Researcher: The target is Tdpoz3, from Araneoidea, possibly just one domain of it: MCISNSVVGEMYKADDLKEDFETLYAEGILSDVKLRTANFTFQAHKNILSVRSPVFRAMFTTEMKEKTQECIDIPDLEDDTLHKMLLYVYTNS

The starting nanobody, numbered sequentially along its chain, is: EVQLVESGGGLVQTGDSLRLSCAASGSTSGILFMAWFRQAPGKQRELVARVAKTGTAQYADFAKVRFTISRDTAKQTVYLQMSSLRPEDTAVYYCAVTRDGEYYWGQGTQVTVSS

Predicted structure:
């Protein structure tokens, strides 16, 4: 069964992809990795992190255990710092 | 430009429940997260929970089992339902919102849990 043209025509009409990626970060839509500070766990997306960070790209594309990890510990970052970093990664803001 | 008013704190006993409320007013469009933080005496302020516009919630490890954050978008109000309270939960609890990468803070409400 093929997907109909009516399904394709029901895309969101966002004026700015920045808002779409902000939503992706905030709502954790289809997130596939967790980033954990000392006290808090953030949801994120490996593909977004990989295209925006050579460190994450290497981490997720090597044959090491990080490629299969669903949770990455970053205990030295404060929660607010990681939040602001992620917002920048997703929205370039 | 955003005003936050917390309520619901108080003195309770170990094992009790409390529900904190925080109403946001003023320029509330563009709020990404509504959140609760807490600060115990002599400790750094720590994020307890945050909730996005659609109700997706995220919790600190210590809060995952015992606390529930929720948001009434029509009222621009965030709640923190705290259950099975312990003396280590004693802190000032602050409501916060994030907008344009900045935090806006409430005045805080004291929660004291006696043993």
């Amino acid at each position: 069964m093929c997907i109909s043209n009516s399904v394709v025509g029901e895309m969101y009409k966002a004026d700015d992809l920045k808002e779409d990626f902000e939503t992706l970060y905030a709502e954790g839509i289809l997130s596939d990795v967790k980033l954990r500070t000392a006290n808090f766990t953030f949801q994120a997306h490996k593909n977004i992190l990989s295209v925006r960070s050579p460190v994450f790209r290497a981490m997720f594309t090597t044959e090491m255990k990080e490629k299969t990890q669903e949770c990455i510990d970053i205990p030295d970052l404060e929660d607010d710092t990681l939040h602001k970093m992620l917002l920048y990664v997703y929205t370039n803001s | 430009e955003v005003q936050l008013v917390e309520s619901g704190g108080g003195l309770v006993q170990t094992g009790d429940s409390l529900r904190l409320s925080c109403a946001a007013s003023g320029s509330t469009s563009g709020i990404l997260f509504m959140a609760w933080f807490r600060q115990a005496p002599g400790k750094q302020r720590e994020l307890v929970a945050r909730v996005a516009k659609t109700g997706t919630a995220q919790y600190a490890d210590f809060a995952k089992v015992r606390f529930t954050i929720s948001r009434d978008t029509a009222k621009q109000t965030v709640y923190l339902q705290m259950s099975s309270l312990r003396p280590e939960d004693t802190a000032v609890y602050y409501c916060a919102v994030t907008r344009d990468g900045e935090y806006y803070w409430g005045q805080g409400t004291q929660v004291t849990v006696s043993s």

Modeller: All structures and binding outcomes here are computed predictions, not assay measurements.

Researcher: The binder's Phe33, in CDR1, rests against target Tyr25, Ala26 and His83, while Gly101, in CDR3, grazes target Lys84 and Leu87. Would F33Y with G101D strengthen the grip?

Modeller: No, the predicted grip weakens. The variant cannot be placed reliably on the target, and either mutation could be responsible.

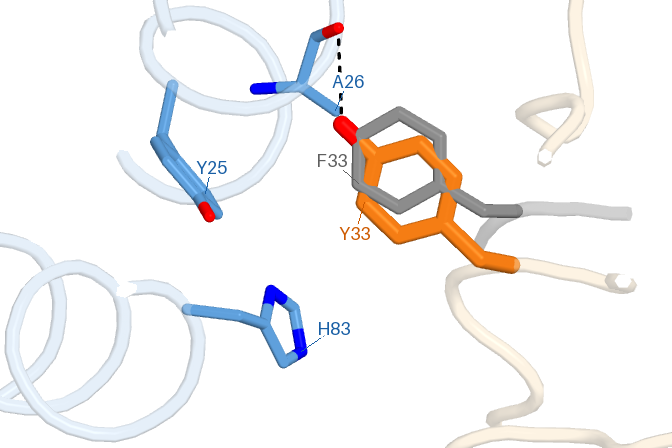
F33Y beside target Tyr25, Ala26 and His83, with the old side chain gray, the new one orange and target residues blue. Here and below, any dashes link polar atoms that lie close in one sampled model; the description keeps to bonds found in a majority of the models.

Researcher: Would F33Y alone, against those same residues, beat the starting design?

Modeller: Probably not; it is predicted to fall short, again with an uncertain pose. Tyrosine adds only a hydroxyl, so the site may lack room or a partner for it.

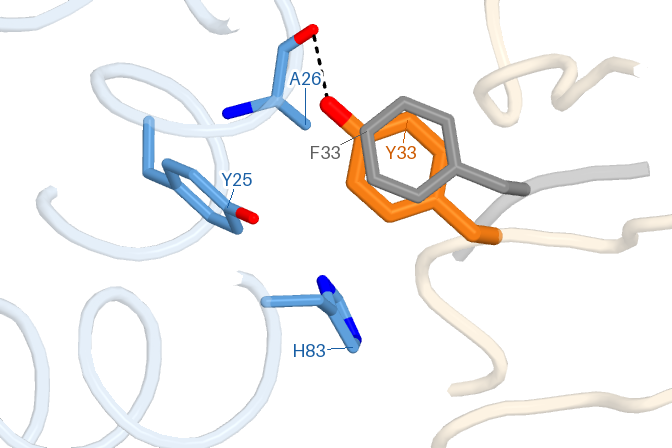
F33Y with target Tyr25, Ala26 and His83.

Researcher: Lys53, in the binder's CDR2, just brushes target Glu27. Does K53N make a weaker binder?

Modeller: Not weaker, just equivalent in the prediction. Asn53 has no steady partner, and small gains and losses appear elsewhere. The lysine seems dispensable, so the starting sequence remains the working design.

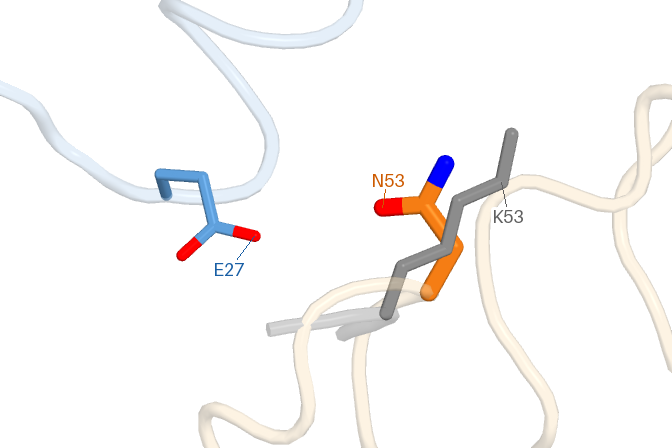
K53N with target Glu27.

Researcher: Arg50, also in CDR2, hydrogen-bonds to target Tyr25 and His83 and lies against Phe40 and Phe42. Would you keep R50V or drop it?

Modeller: Drop it; predicted binding suffers badly, and no dependable pose emerges. Short, nonpolar valine cannot make those hydrogen bonds and probably leaves a gap beside the aromatic rings.

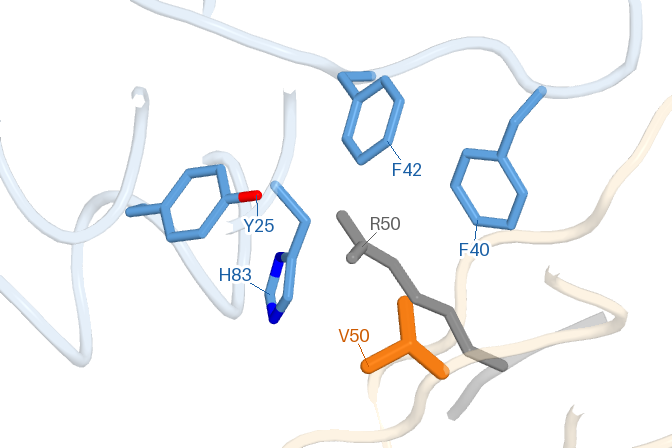
R50V with target Tyr25, Phe40, Phe42 and His83.

Researcher: The binder's Thr54 sits against target Glu27, hydrogen-bonding through both backbone and side chain. Is T54N beneficial, detrimental or neutral?

Modeller: Neutral, as modelled. Asn54 still touches and bonds to Glu27, though the backbone bond and one from the binder's Thr56 disappear. Another small polar donor apparently serves this carboxylate about as well.

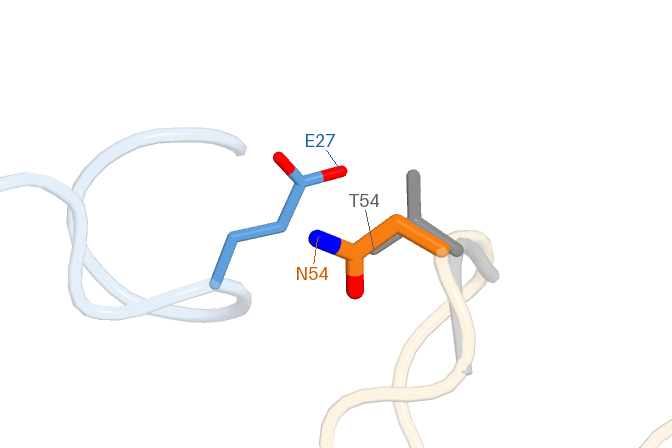
T54N with target Glu27.

Researcher: The binder's Gln58 leans on target Phe40, and its Thr98 grazes target His83. Would Q58S and T98Q, combined with F33Y, leave binding unaffected?

Modeller: No, predicted binding drops and the placement is unreliable. F33Y is unfavorable by itself, so this says little about the other two.

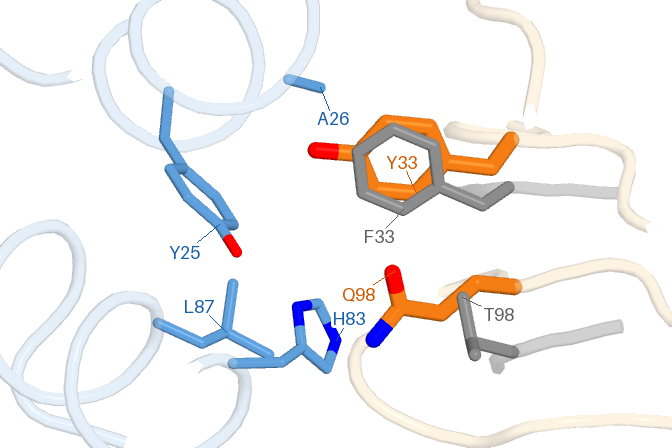
F33Y and T98Q with target Tyr25, Ala26, His83 and Leu87.

Researcher: Back at the binder's Lys53, on the fringe of target Glu27, would K53R tighten the grip?

Modeller: No, predicted binding stays roughly where it is. Arg53 forms a salt bridge with target Glu22, while the binder's Leu32 loses touch with target Tyr25. An exposed ion pair may gain little over contact with water.

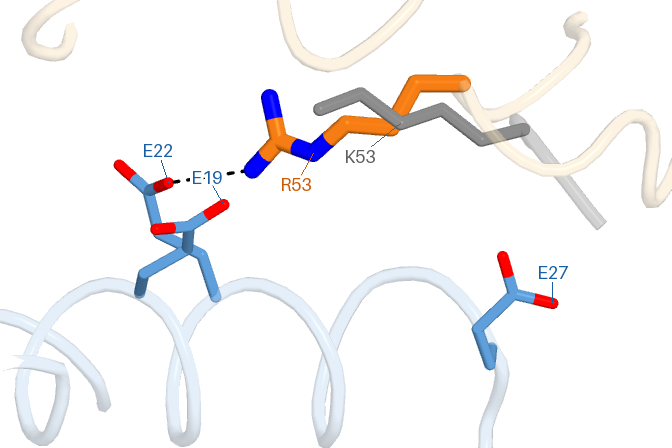
K53R with target Glu19, Glu22 and Glu27.

Researcher: Leu32, in CDR1, lies on a target helix at Glu22, Tyr25 and Ala26. Would L32P beat the working design?

Modeller: Probably not; they are predicted to be even. Pro32 keeps Glu22 and reaches target Leu87. The binder's Lys53 pairs with Glu22 and its framework gains contacts, but Ala52 and Thr54 give some up. These shifts may cancel.

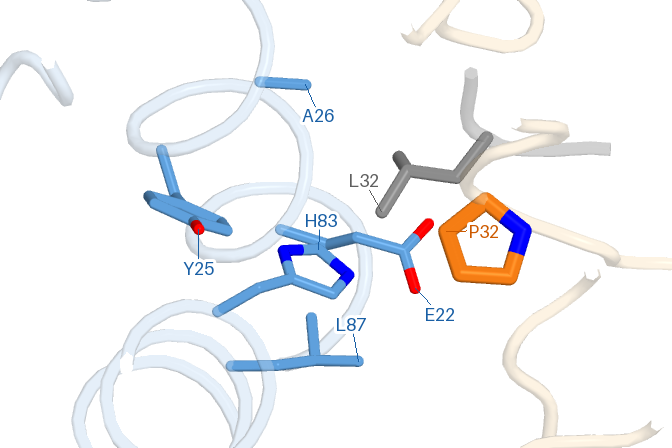
L32P with target Glu22, Tyr25, Ala26, His83 and Leu87.

Researcher: In CDR2, Ala52 touches target Ala26, and Gln58 touches target Phe40. Does A52W with Q58H weaken binding?

Modeller: Yes, the prediction is a weaker binder with no clear pose. Tryptophan could crowd a spot that fits alanine, but its effect cannot be separated from the histidine's.

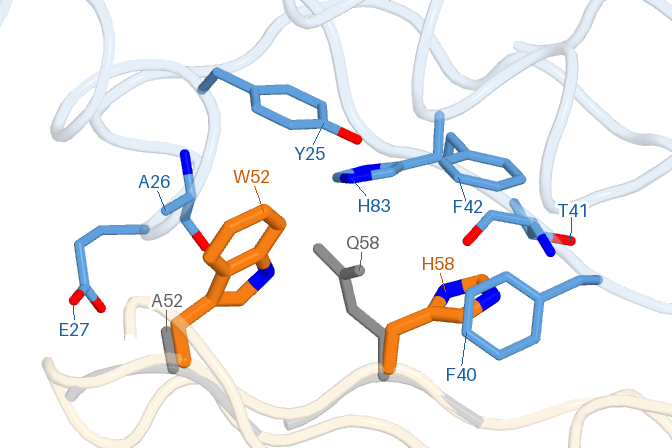
A52W and Q58H, laid onto the earlier design's pose, with target Tyr25, Ala26, Glu27, Phe40 and His83.

Researcher: The binder's Arg50 bonds to target Tyr25 and His83, Thr54 bonds to target Glu27, and Tyr59 skims target Phe40. Keep or drop R50K, T54S and Y59T together?

Modeller: Drop them; modelled binding suffers and the pose is uncertain. Lysine keeps the charge but lacks arginine's flat, multi-donor tip. That would fit the R50V result, though the other mutations may contribute.

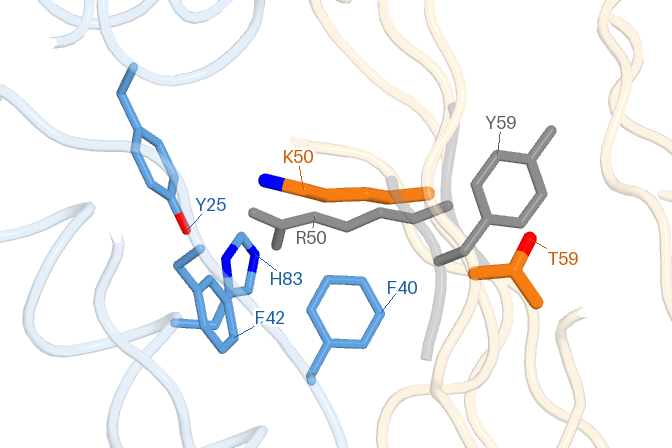
R50K and Y59T with target Tyr25, Phe40, Phe42 and His83.

Researcher: Q58W alone replaces the binder's glutamine against target Phe40. Which label fits: beneficial, detrimental or neutral?

Modeller: Detrimental, by prediction. An aromatic pairing sounds plausible, but the variant finds no trustworthy placement. The indole may be too bulky here.

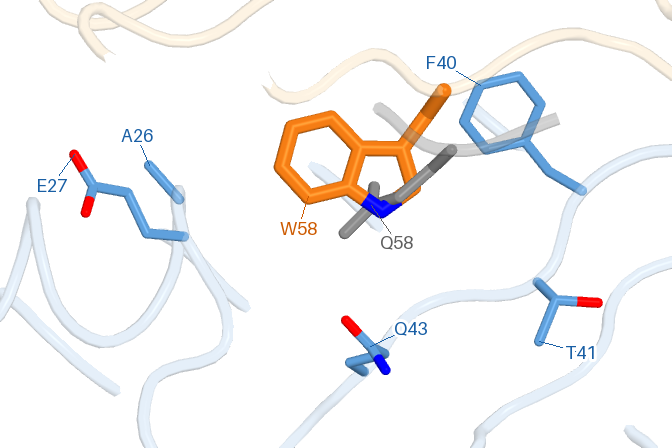
Q58W with target Ala26, Glu27, Phe40, Thr41 and Gln43.

Researcher: The binder's Phe33 covers target Tyr25, Ala26 and His83, and Gly101 hardly reaches target Lys84 and Leu87. Would F33L with G101S leave binding unaffected?

Modeller: No, predicted binding rises, and this becomes the working design. Leu33 touches only Ala26. Ser101 meets target Leu87 and hydrogen-bonds to target Ser93. The binder's framework also gains contacts with target Phe40, Asp79 and Asp80, while Leu32 and Thr54 lose some of theirs. A smaller residue 33 may help the binder settle, or the serine may help; neither is isolated.

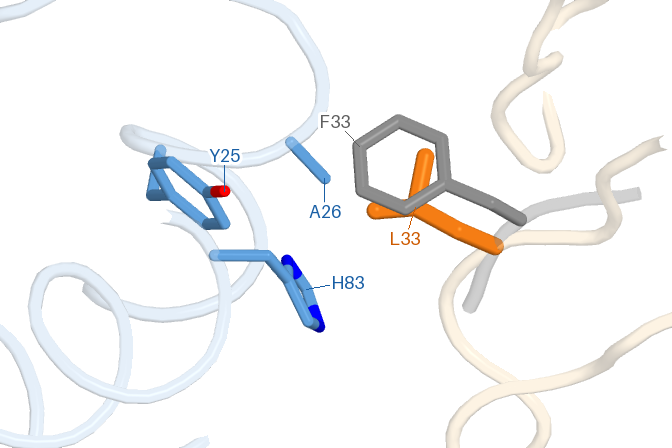
F33L with target Tyr25, Ala26 and His83.

Researcher: Now the binder's Lys53 grazes target Glu19 and Glu27, and Thr56 hydrogen-bonds to Glu27. Would K53N with T56H strengthen the grip?

Modeller: No, it weakens in the prediction. Asn53 only brushes Glu27, and His56 rests against it without the hydrogen bond. A new salt bridge from the binder's Asp61 to target Arg36 does not compensate. K53N was neutral earlier, so the lost bond is the likelier cause.

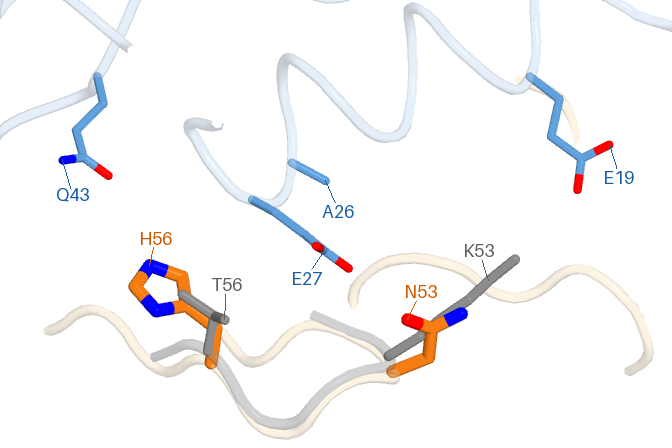
T56H and K53N with target Glu19, Ala26, Glu27 and Gln43.

Researcher: Tyr103, in CDR3, lies across target Asp80, His83 and Lys84. Would Y103N beat the working design?

Modeller: Most likely, yes, by a large predicted margin, so it is carried forward. Asn103 hydrogen-bonds to Asp80 and His83. The binder's Thr98 also reaches target Leu87, and Ser101 gains a backbone bond to target Glu22. This polar stretch of helix seems to prefer a compact amide to a covering ring, which may also let CDR3 sit closer.

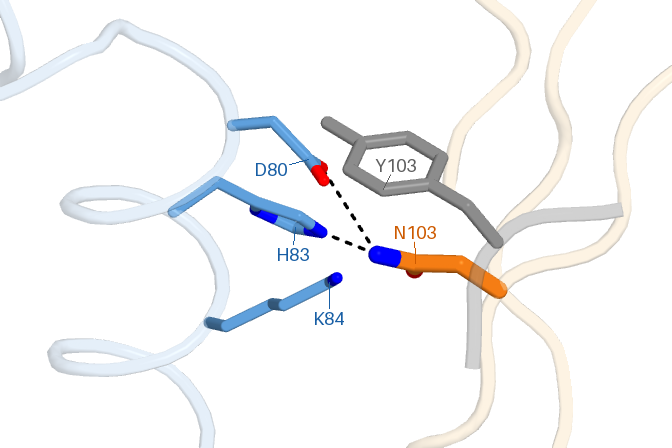
Y103N with target Asp80, His83 and Lys84.

Researcher: The binder's Leu33 contacts target Ala26. Does L33M make a weaker binder?

Modeller: Yes, weaker as modelled. Met33 still touches Ala26, and the binder's Ala52 now does too, so the contacts don't explain the loss. Methionine's greater flexibility might carry a cost.

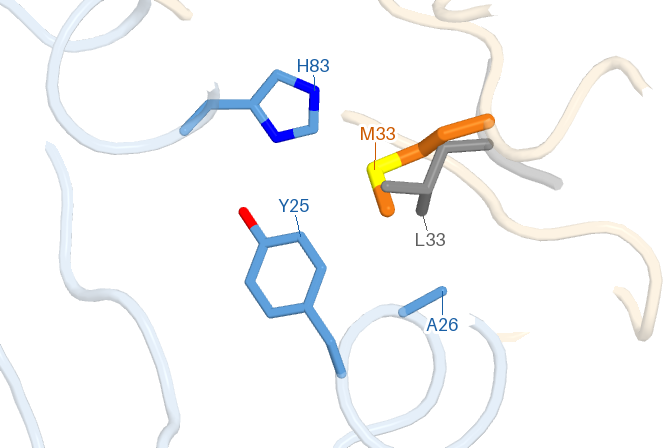
L33M with target Tyr25, Ala26 and His83.

Researcher: Thr56 of the binder still hydrogen-bonds to target Glu27. Would you keep T56K or drop it?

Modeller: Either way; predicted binding doesn't shift, and threonine stays. Lys56 bonds to the backbone of Glu27 and to target Gln43. Unlike histidine, it retains hydrogen bonding here, which may be why it is tolerated.

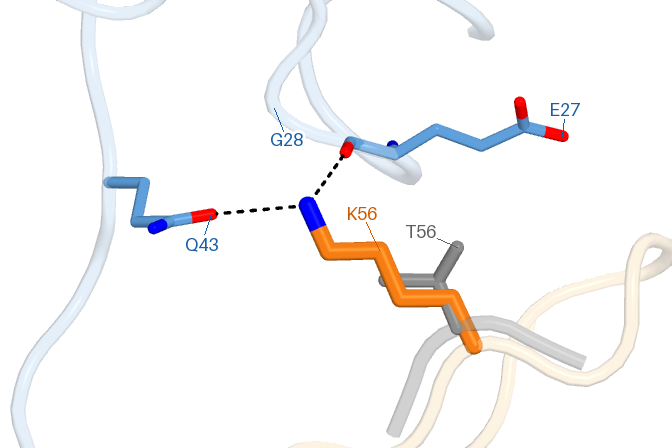
T56K with target Glu27, Gly28 and Gln43.

Researcher: In CDR3, Thr98 bonds to target His83 and touches Leu87, while Asn103 bonds to target Asp80 and His83. Is T98D with N103Y beneficial, detrimental or neutral?

Modeller: Detrimental, with a large predicted loss. Asp98 keeps the His83 bond but leaves Leu87, and Tyr103 lies across the helix without hydrogen bonds. The binder's Ser101 loses its bonds to target Glu22, and Trp105 leaves target Asp80. Undoing Y103N probably explains much of this, though the aspartate may add to it.

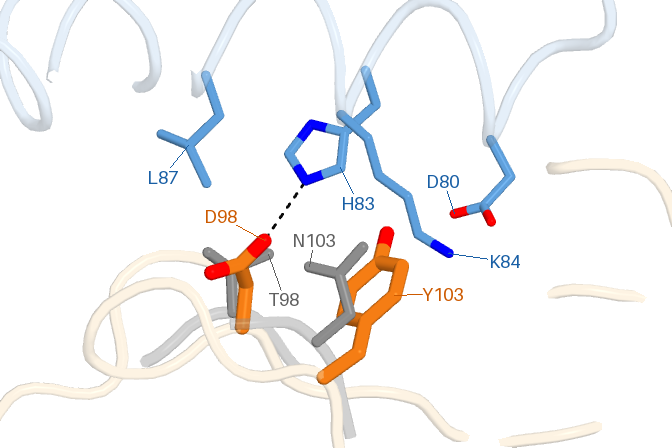
N103Y and T98D with target Asp80, His83, Lys84 and Leu87.

Researcher: The binder's Gly30 has no steady contact, Asp100 grazes target Lys18 and Glu22, and Ser101 bonds to Glu22 and touches target Leu87. Would G30N, D100N and S101G together leave binding unaffected?

Modeller: No, predicted binding rises, and all three are kept. Asn30 skims target Glu19, Asn100 skims Glu22, and Gly101 gives up the serine's bonds. Elsewhere the binder's Ala52 and Thr98 gain contact with target Ala26 and His83 respectively, while Arg50 leaves target Phe40. These contacts don't clearly explain the gain. Removing a negative charge near Glu22 could help, but no single mutation can be credited.

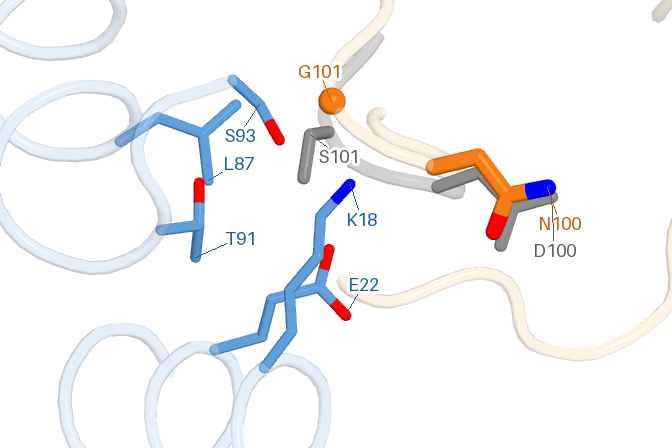
S101G and D100N with target Lys18, Glu22, Leu87, Thr91 and Ser93.

Researcher: Which design comes out best?

Modeller: That last variant, carrying G30N, F33L, D100N and Y103N, with Gly101 restored. It has a confidently modelled interface and is predicted to bind far better than the start. Its sequence is: EVQLVESGGGLVQTGDSLRLSCAASGSTSNILLMAWFRQAPGKQRELVARVAKTGTAQYADFAKVRFTISRDTAKQTVYLQMSSLRPEDTAVYYCAVTRNGENYWGQGTQVTVSS

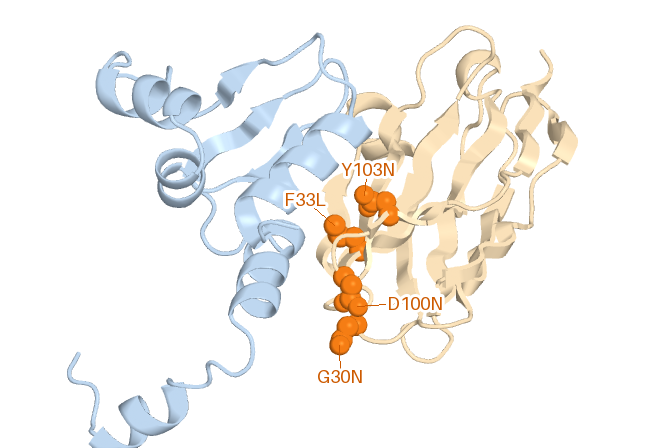
The final complex, with the target pale blue, the binder pale orange and side chains that differ from the start as orange spheres.

Researcher: What does this target want from a binder?

Modeller: The predictions favor arginine at binder position 50, bonding to target Tyr25 and His83 beside Phe42. They favor asparagine over tyrosine at 103, the clearest single gain; in the final design it joins Thr98 in bonding to His83. Target Glu27 suits hydrogen-bond donors at binder positions 54 and 56, and target Ala26 suits modest nonpolar side chains, namely the binder's Leu32, Leu33 and Ala52.

The binder's Gln58, Leu47 and Ala60 cover target Phe40. Its framework also contributes backbone bonds from Leu47 and Asp61 to the target's loop at Asn39, and sets Phe37 and Trp105 against target Asp80. Position 53 tolerates change, position 32 accepts proline, and the best design has an uncharged residue at 100.

The predictions argue against shortening Arg50, against tyrosine or methionine at 33 and against tryptophan at 58. Less certainly, they disfavor histidine at 56 and bulk at 52. Overall, they favor compact, well-placed hydrogen-bonding groups over larger rings.